Mutating a minibinder against an Endozoicomonas helicase

The target is a helicase from Endozoicomonas, possibly just one domain of it, and the binder is a 65-residue miniprotein. Every structure and every effect on binding described here was predicted by computer, not measured.

Target sequence: MKFRLLLWALGFMMKRASRKSQTFRKTLEGQDLTFQLSSKDGVARHYIVKDEQVYPVSGAITDPTFELSFASASKGFEILTAKNSQEAFMRGVQEQNIVATGDLSKMMWFQTMTSAMKG

Starting design: SESFAFSIEDIIEALREFIEGYEEVMERLEAGGEPEDEDDEEIADMGEDVIEEMKELLAELEAKQ

Structure prediction before any mutation:
């Protein structure tokens, strides 16, 4: 519900930024990956990053380059909409409300990419 | 400030922009116009029920500010 719409809105934001912002596109240079945001209670969306663009796709994919899996849609919504996103993520991992899997270097890239969306 | 994930301010801005764009596109289509780009086509494919849910989501996030 709210989490599903949030994942859609994040995709819209990234897709639009890839078309409208040279600064954001520079964070996508050389990247060819798919990342997933999901919850244990069944909500999922994945995002294909290719050719300096972002293509959001509904649903789960097998073996994404990396994934952030939230304990529930409610927890995912709370964490992703927190004012202090770094603190919320760290606490989420500590409390086992987030399981991060996959390529750690691409998770670092993810942080760089999301920082470039600050407008 | 903190940069690991999306900021709530950016999410709010994106939702406002989408909702405003939706209203503009639908007004144009009702007047007999056509979608002007890929964003317009995506917007036109959204249902009114989904837009109302997005407005409710926006209001909830604004209340968290």

The starting design had an N-terminal loop and two helices. In the loop, Phe4 lay against target Leu68, Phe89 and Gln111, and Phe6 against target Leu10, Met13, Met14, Thr114 and Met117. The first helix ran along the target's N-terminal helix, with Phe18 on target Trp8 and Phe12. The second helix also covered target Leu5 and Trp8, then reached on to target Phe77 and Thr81. Binder Glu17, Asp39 and Glu60 formed salt bridges with target Arg16, Arg19 and Lys2, respectively.

Each mutant was made from the incumbent, the best design up to that point, and compared with it.

Mutant 1. Changing Phe6 to Ile and Asp10 to Asn gave a design that underperformed in silico. In the loop, Ile6 kept target Leu10 and Thr114 and gained a backbone hydrogen bond to Ser85, but no longer reached Met13, Met14 or Met117. Asn10, in the first helix, rested on target Met13, which the aspartate had only grazed. Losing an aromatic ring among the methionines was the likelier cost, though the mutations were not tested separately. Neither was kept.

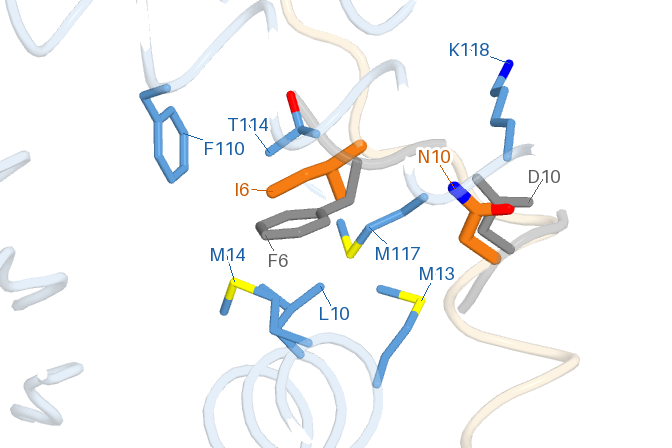
Phe6 to Ile and Asp10 to Asn near target Leu10, Met13, Met14 and Met117, with old side chains gray, new ones orange and target residues blue. Only one of the repeated predictions is pictured each time, with dashes for its possible hydrogen bonds; the text follows the consensus of the predictions, so the two can differ.

Mutant 2. With Leu61 changed to Tyr, the design ranked worse. Near the end of the second helix, the leucine had packed against target Thr81, whereas the tyrosine could not be placed with confidence. The larger ring may have fitted poorly, but so uncertain a position offered no firm explanation. Leu61 stayed.

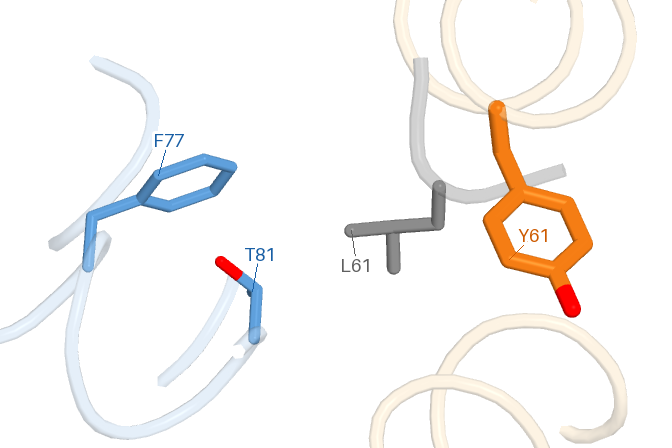
Leu61 to Tyr beside target Phe77 and Thr81.

Mutant 3. Ser3 to His, combined with Glu17 to Gln, left the ranking about where it was. The loop serine had made a backbone hydrogen bond to target Thr114, while the histidine merely brushed Gln111. In the first helix, uncharged Gln17 gave up the salt bridge and most of the contact with target Arg16. Neither lost interaction appeared essential, and the incumbent stood.

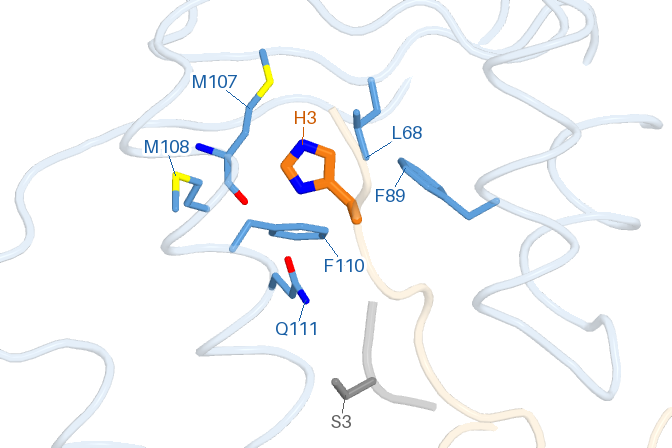
Ser3 to His near target Phe89, Met107 and Gln111, with the old binder superimposed on the new pose.

Mutant 4. The pairing of Ala5 to Leu with Asp10 to Thr outperformed the incumbent in silico. The loop alanine had hardly met the target, but the longer leucine reached target Leu80 and Phe89. Thr10 packed on target Met13 and hydrogen-bonded to the backbone of Met117. Elsewhere, binder Phe4 gained target Met107, and binder Ile43 gained target Phe12. Both mutations plausibly suited their nonpolar surroundings, so the credit could not be divided. Both were carried forward.

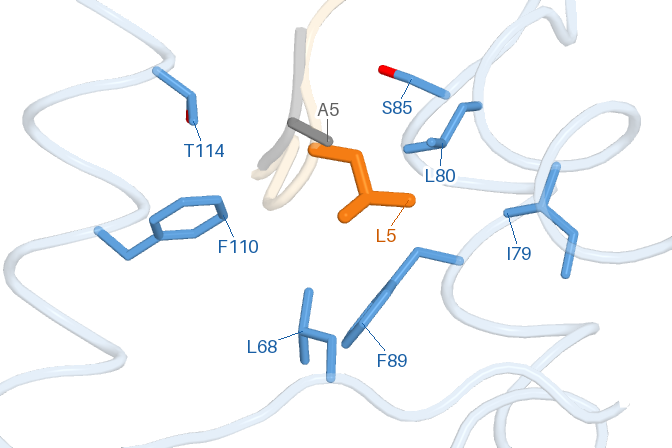
Ala5 to Leu among target Leu80, Ser85, Phe89 and Thr114.

Mutant 5. Asp39 to Glu made little difference by the score. In the second helix, the aspartate had paired with target Lys15 and Arg19. The glutamate, one carbon longer, lay against target Phe12 instead. New packing may have offset the lost salt bridges, and Asp39 was retained.

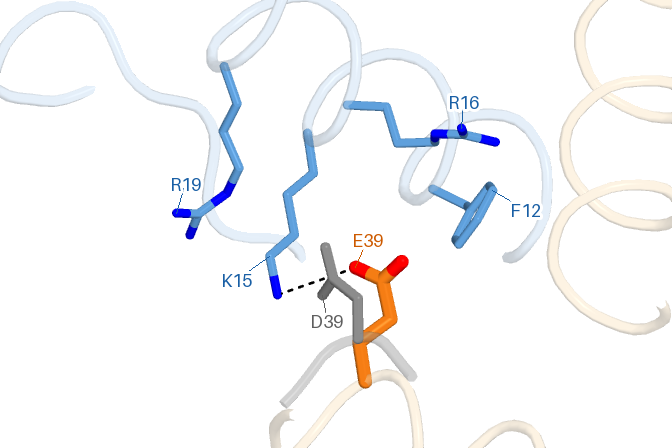
Asp39 to Glu near target Phe12, Lys15, Arg16 and Arg19.

Mutant 6. Replacing Ile8 with Leu proved superior by the score. At the start of the first helix, the isoleucine had packed on target Thr81, and the leucine extended that contact to Lys83. Binder Glu38 also gained a salt bridge to target Arg19, while Asp39 lost its bridge to target Lys15. Leucine is the same size as isoleucine but branches farther from the backbone, which probably suited this site better. The mutant became the incumbent.

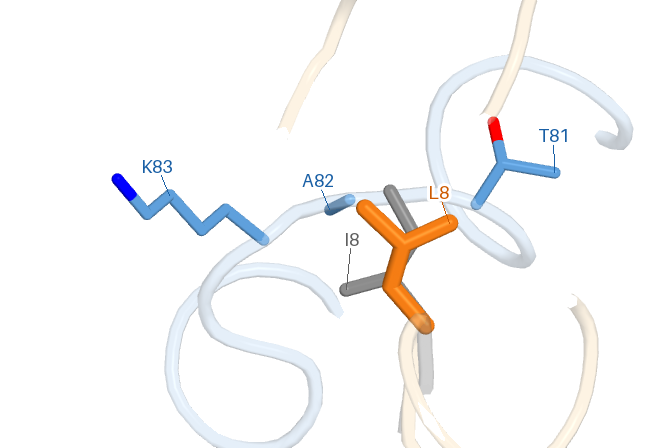
Ile8 to Leu against target Thr81, Ala82 and Lys83.

Mutant 7. Thr10 to Glu and Glu60 to Asp together ranked level with the incumbent. Glu10 left target Met13, kept Met117 and reached Lys118, hydrogen-bonding to its backbone. Late in the second helix, the shorter Asp60 held the salt bridge to target Lys2 but stopped packing on Lys2 and Phe77. Gains and losses may have cancelled, and neither mutation was adopted.

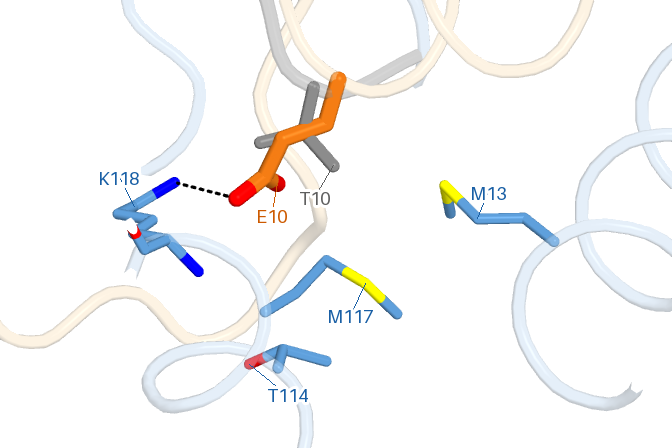
Thr10 to Glu near target Met13, Met117 and Lys118.

Mutant 8. When Leu8 was changed to Trp, the result was inferior by the score. The tryptophan kept target Lys83 but lost Thr81, and binder Lys64 lost its hydrogen bonds to that same threonine. Binder Phe6 also traded target Met13 for Phe110. The bulky indole may have unsettled the fit around target Thr81, so Leu8 remained.

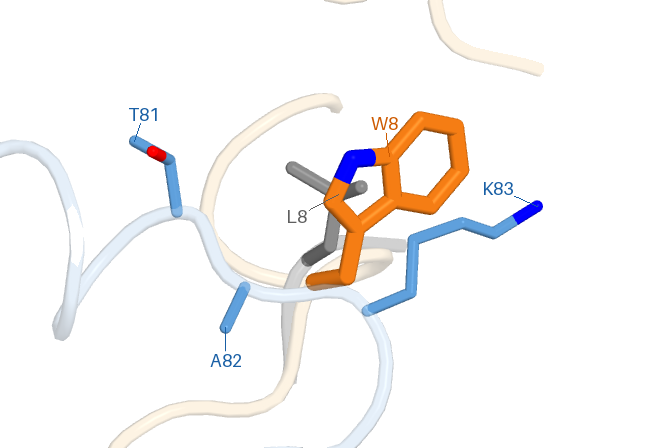
Leu8 to Trp beside target Thr81, Ala82 and Lys83.

Mutant 9. Met54 to Phe ranked better. This residue, in the second helix, packed on target Leu5 and Trp8 both before and after, so its partners alone did not explain the gain. A flat, rigid ring may have covered them more closely than a flexible methionine. Phe54 joined the incumbent.

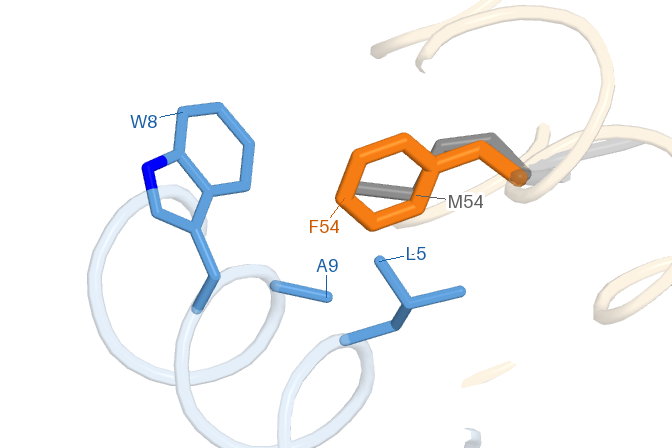
Met54 to Phe against target Leu5, Trp8 and Ala9.

Mutant 10. Changing Val50 to Tyr produced a design that outperformed in silico. One helical turn before Phe54, the valine had made no lasting contact with the target, whereas the tyrosine reached target Met1 and Leu5. Farther along, binder Leu57, Glu60 and Leu61 lost packing on target Leu5, Lys2 and Phe77, respectively. The newly covered nonpolar surface apparently outweighed those losses, and Tyr50 was kept.

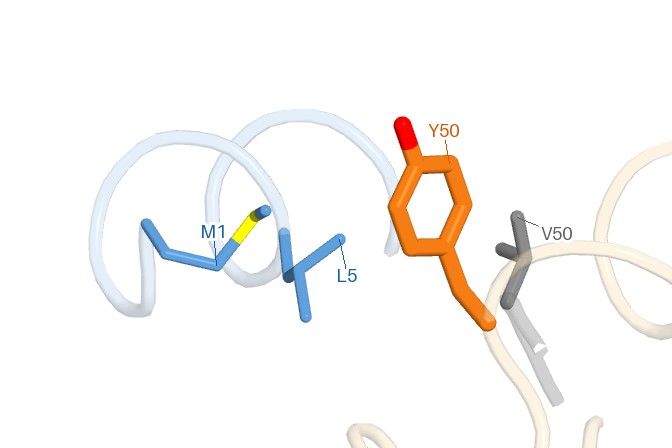
Val50 to Tyr beside target Met1 and Leu5.

Mutant 11. Ile11 to Ser, together with Asp39 to Glu, neither raised nor lowered the ranking appreciably. In the first helix, Ser11 exchanged packing on target Leu6 and Leu10 for a hydrogen bond to the backbone of target Leu80. Glu39 kept the salt bridges that the aspartate now made to target Arg16 and Arg19, and added packing on Phe12. These and other new contacts may have compensated for the isoleucine. The incumbent was unchanged.

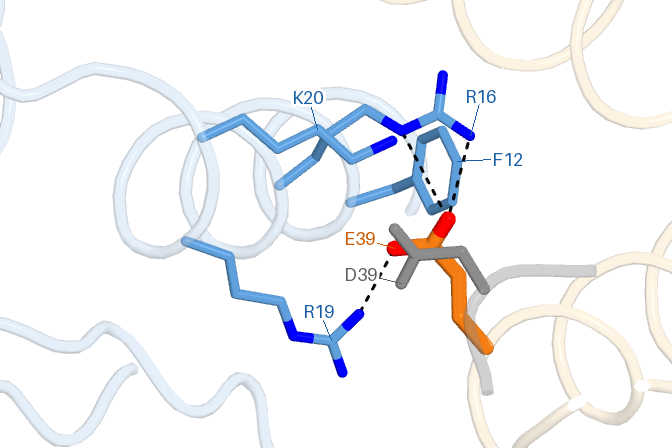
Asp39 to Glu among target Phe12, Arg16, Arg19 and Lys20.

Mutant 12. Glu17 to His was on a par with the incumbent. The salt bridge to target Arg16 gave way to a hydrogen bond with it, and the ring packed on both Arg16 and Phe12. The position did not seem to need a negative charge, but with nothing gained, Glu17 stayed.

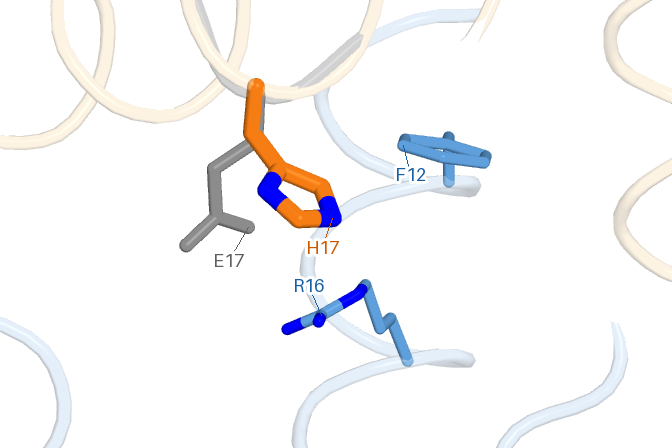
Glu17 to His next to target Phe12 and Arg16.

Mutant 13. Glu17 to Leu performed about the same in silico. Unable to form a salt bridge, the leucine packed on target Phe12, Met13 and Arg16, while binder Phe6 lost its own contact with target Met13. This site, where nonpolar and charged surface meet, seemed to accept either chemistry. The mutation was not kept.

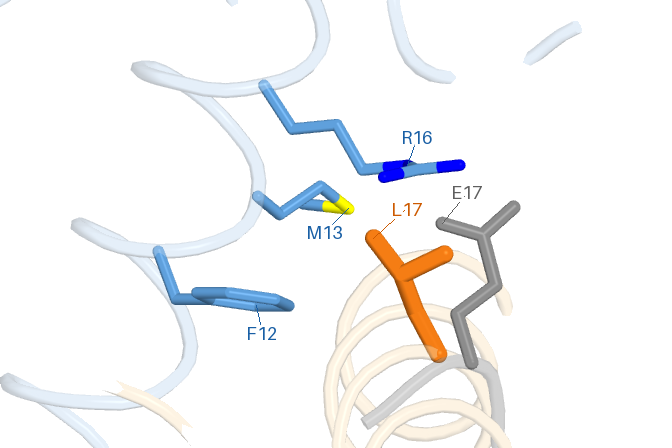
Glu17 to Leu against target Phe12, Met13 and Arg16.

Mutant 14. Substituting Met for Leu15 left the design comparable by the score. In the first helix, the leucine had only skimmed target Ala9, while the methionine packed on Ala9 and Leu6. The added contact brought no clear predicted benefit, perhaps because confining a flexible side chain has its own cost. Leu15 remained.

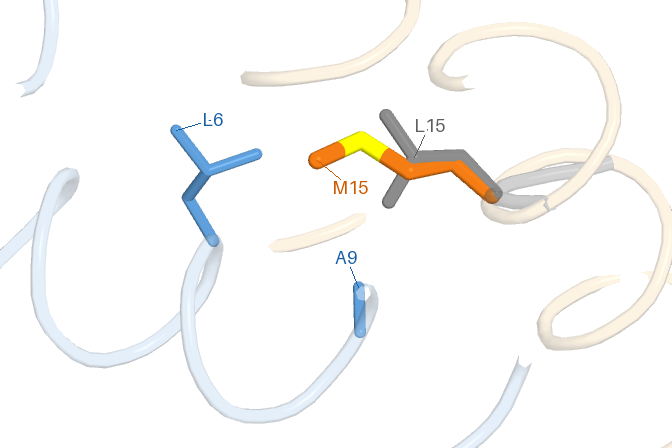
Leu15 to Met near target Leu6 and Ala9.

Mutant 15. Phe4 to Leu combined with Leu8 to Ala ranked worse. Leu4 still touched target Phe89, Phe110 and Gln111, but lost Leu68, Met107 and the backbone hydrogen bonds to Gln86 and Thr114. Ala8 lost target Lys83 and barely reached Thr81. Both smaller side chains covered less of the target, so either could have been responsible. Both were discarded.

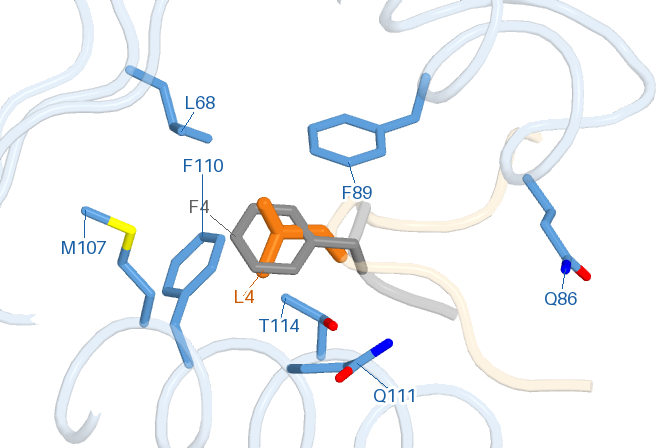
Phe4 to Leu among target Leu68, Phe89, Met107, Phe110 and Gln111.

Mutant 16. With Phe18 changed to Tyr, the ranking held steady. Both rings packed on target Trp8 and Phe12 from the first helix, and the added hydroxyl found no hydrogen-bonding partner on the target. It appeared to be tolerated without helping, so Phe18 was retained.

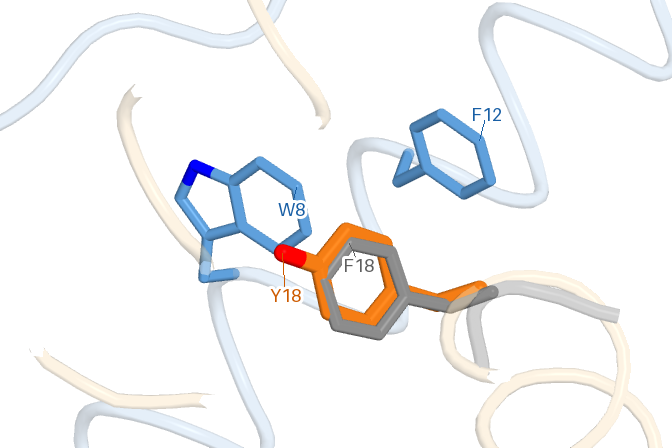
Phe18 to Tyr against target Trp8 and Phe12.

The best design overall was mutant 10, which carried Ala5 to Leu, Ile8 to Leu, Asp10 to Thr, Val50 to Tyr and Met54 to Phe. It ranked far better than the starting design, and its interface was predicted with confidence.

Final design: SESFLFSLETIIEALREFIEGYEEVMERLEAGGEPEDEDDEEIADMGEDYIEEFKELLAELEAKQ

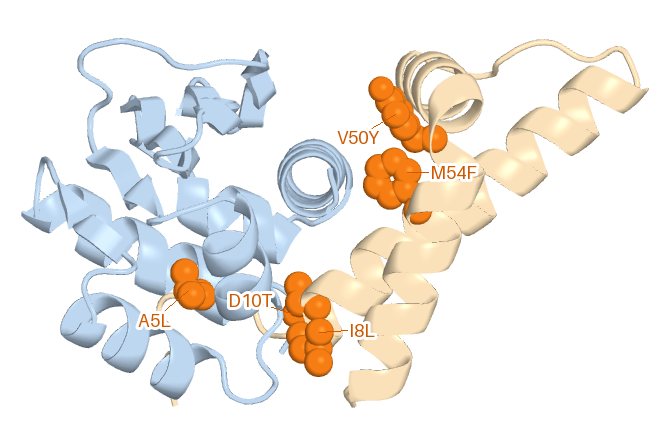
The final complex, with the target pale blue, the binder pale orange and the side chains that differ from the start shown as orange spheres.

Against this target, the predictions favor broad nonpolar coverage. In the binder's loop, they favor Phe4 against target Leu68, Phe89 and Met107, Leu5 against target Leu80 and Phe89, and Phe6 among the target's methionines, with Thr10 close by. The evidence for these residues came from paired mutations. Single mutations supported a leucine at position 8, against target Thr81 and Lys83, and aromatic rings at positions 50 and 54, over target Met1, Leu5 and Trp8. At position 18, either Phe or Tyr served to cover target Trp8 and Phe12.

Acidic binder residues complemented target Lys2, Lys15, Arg16 and Arg19, but none of the changes tried at positions 17, 39 or 60 improved the ranking, and an added contact was often not enough. The predictions argue against shrinking the loop's phenylalanines, with the caveat that each was changed alongside another residue, and against bulky rings near target Thr81, whether Trp at binder position 8 or Tyr at position 61.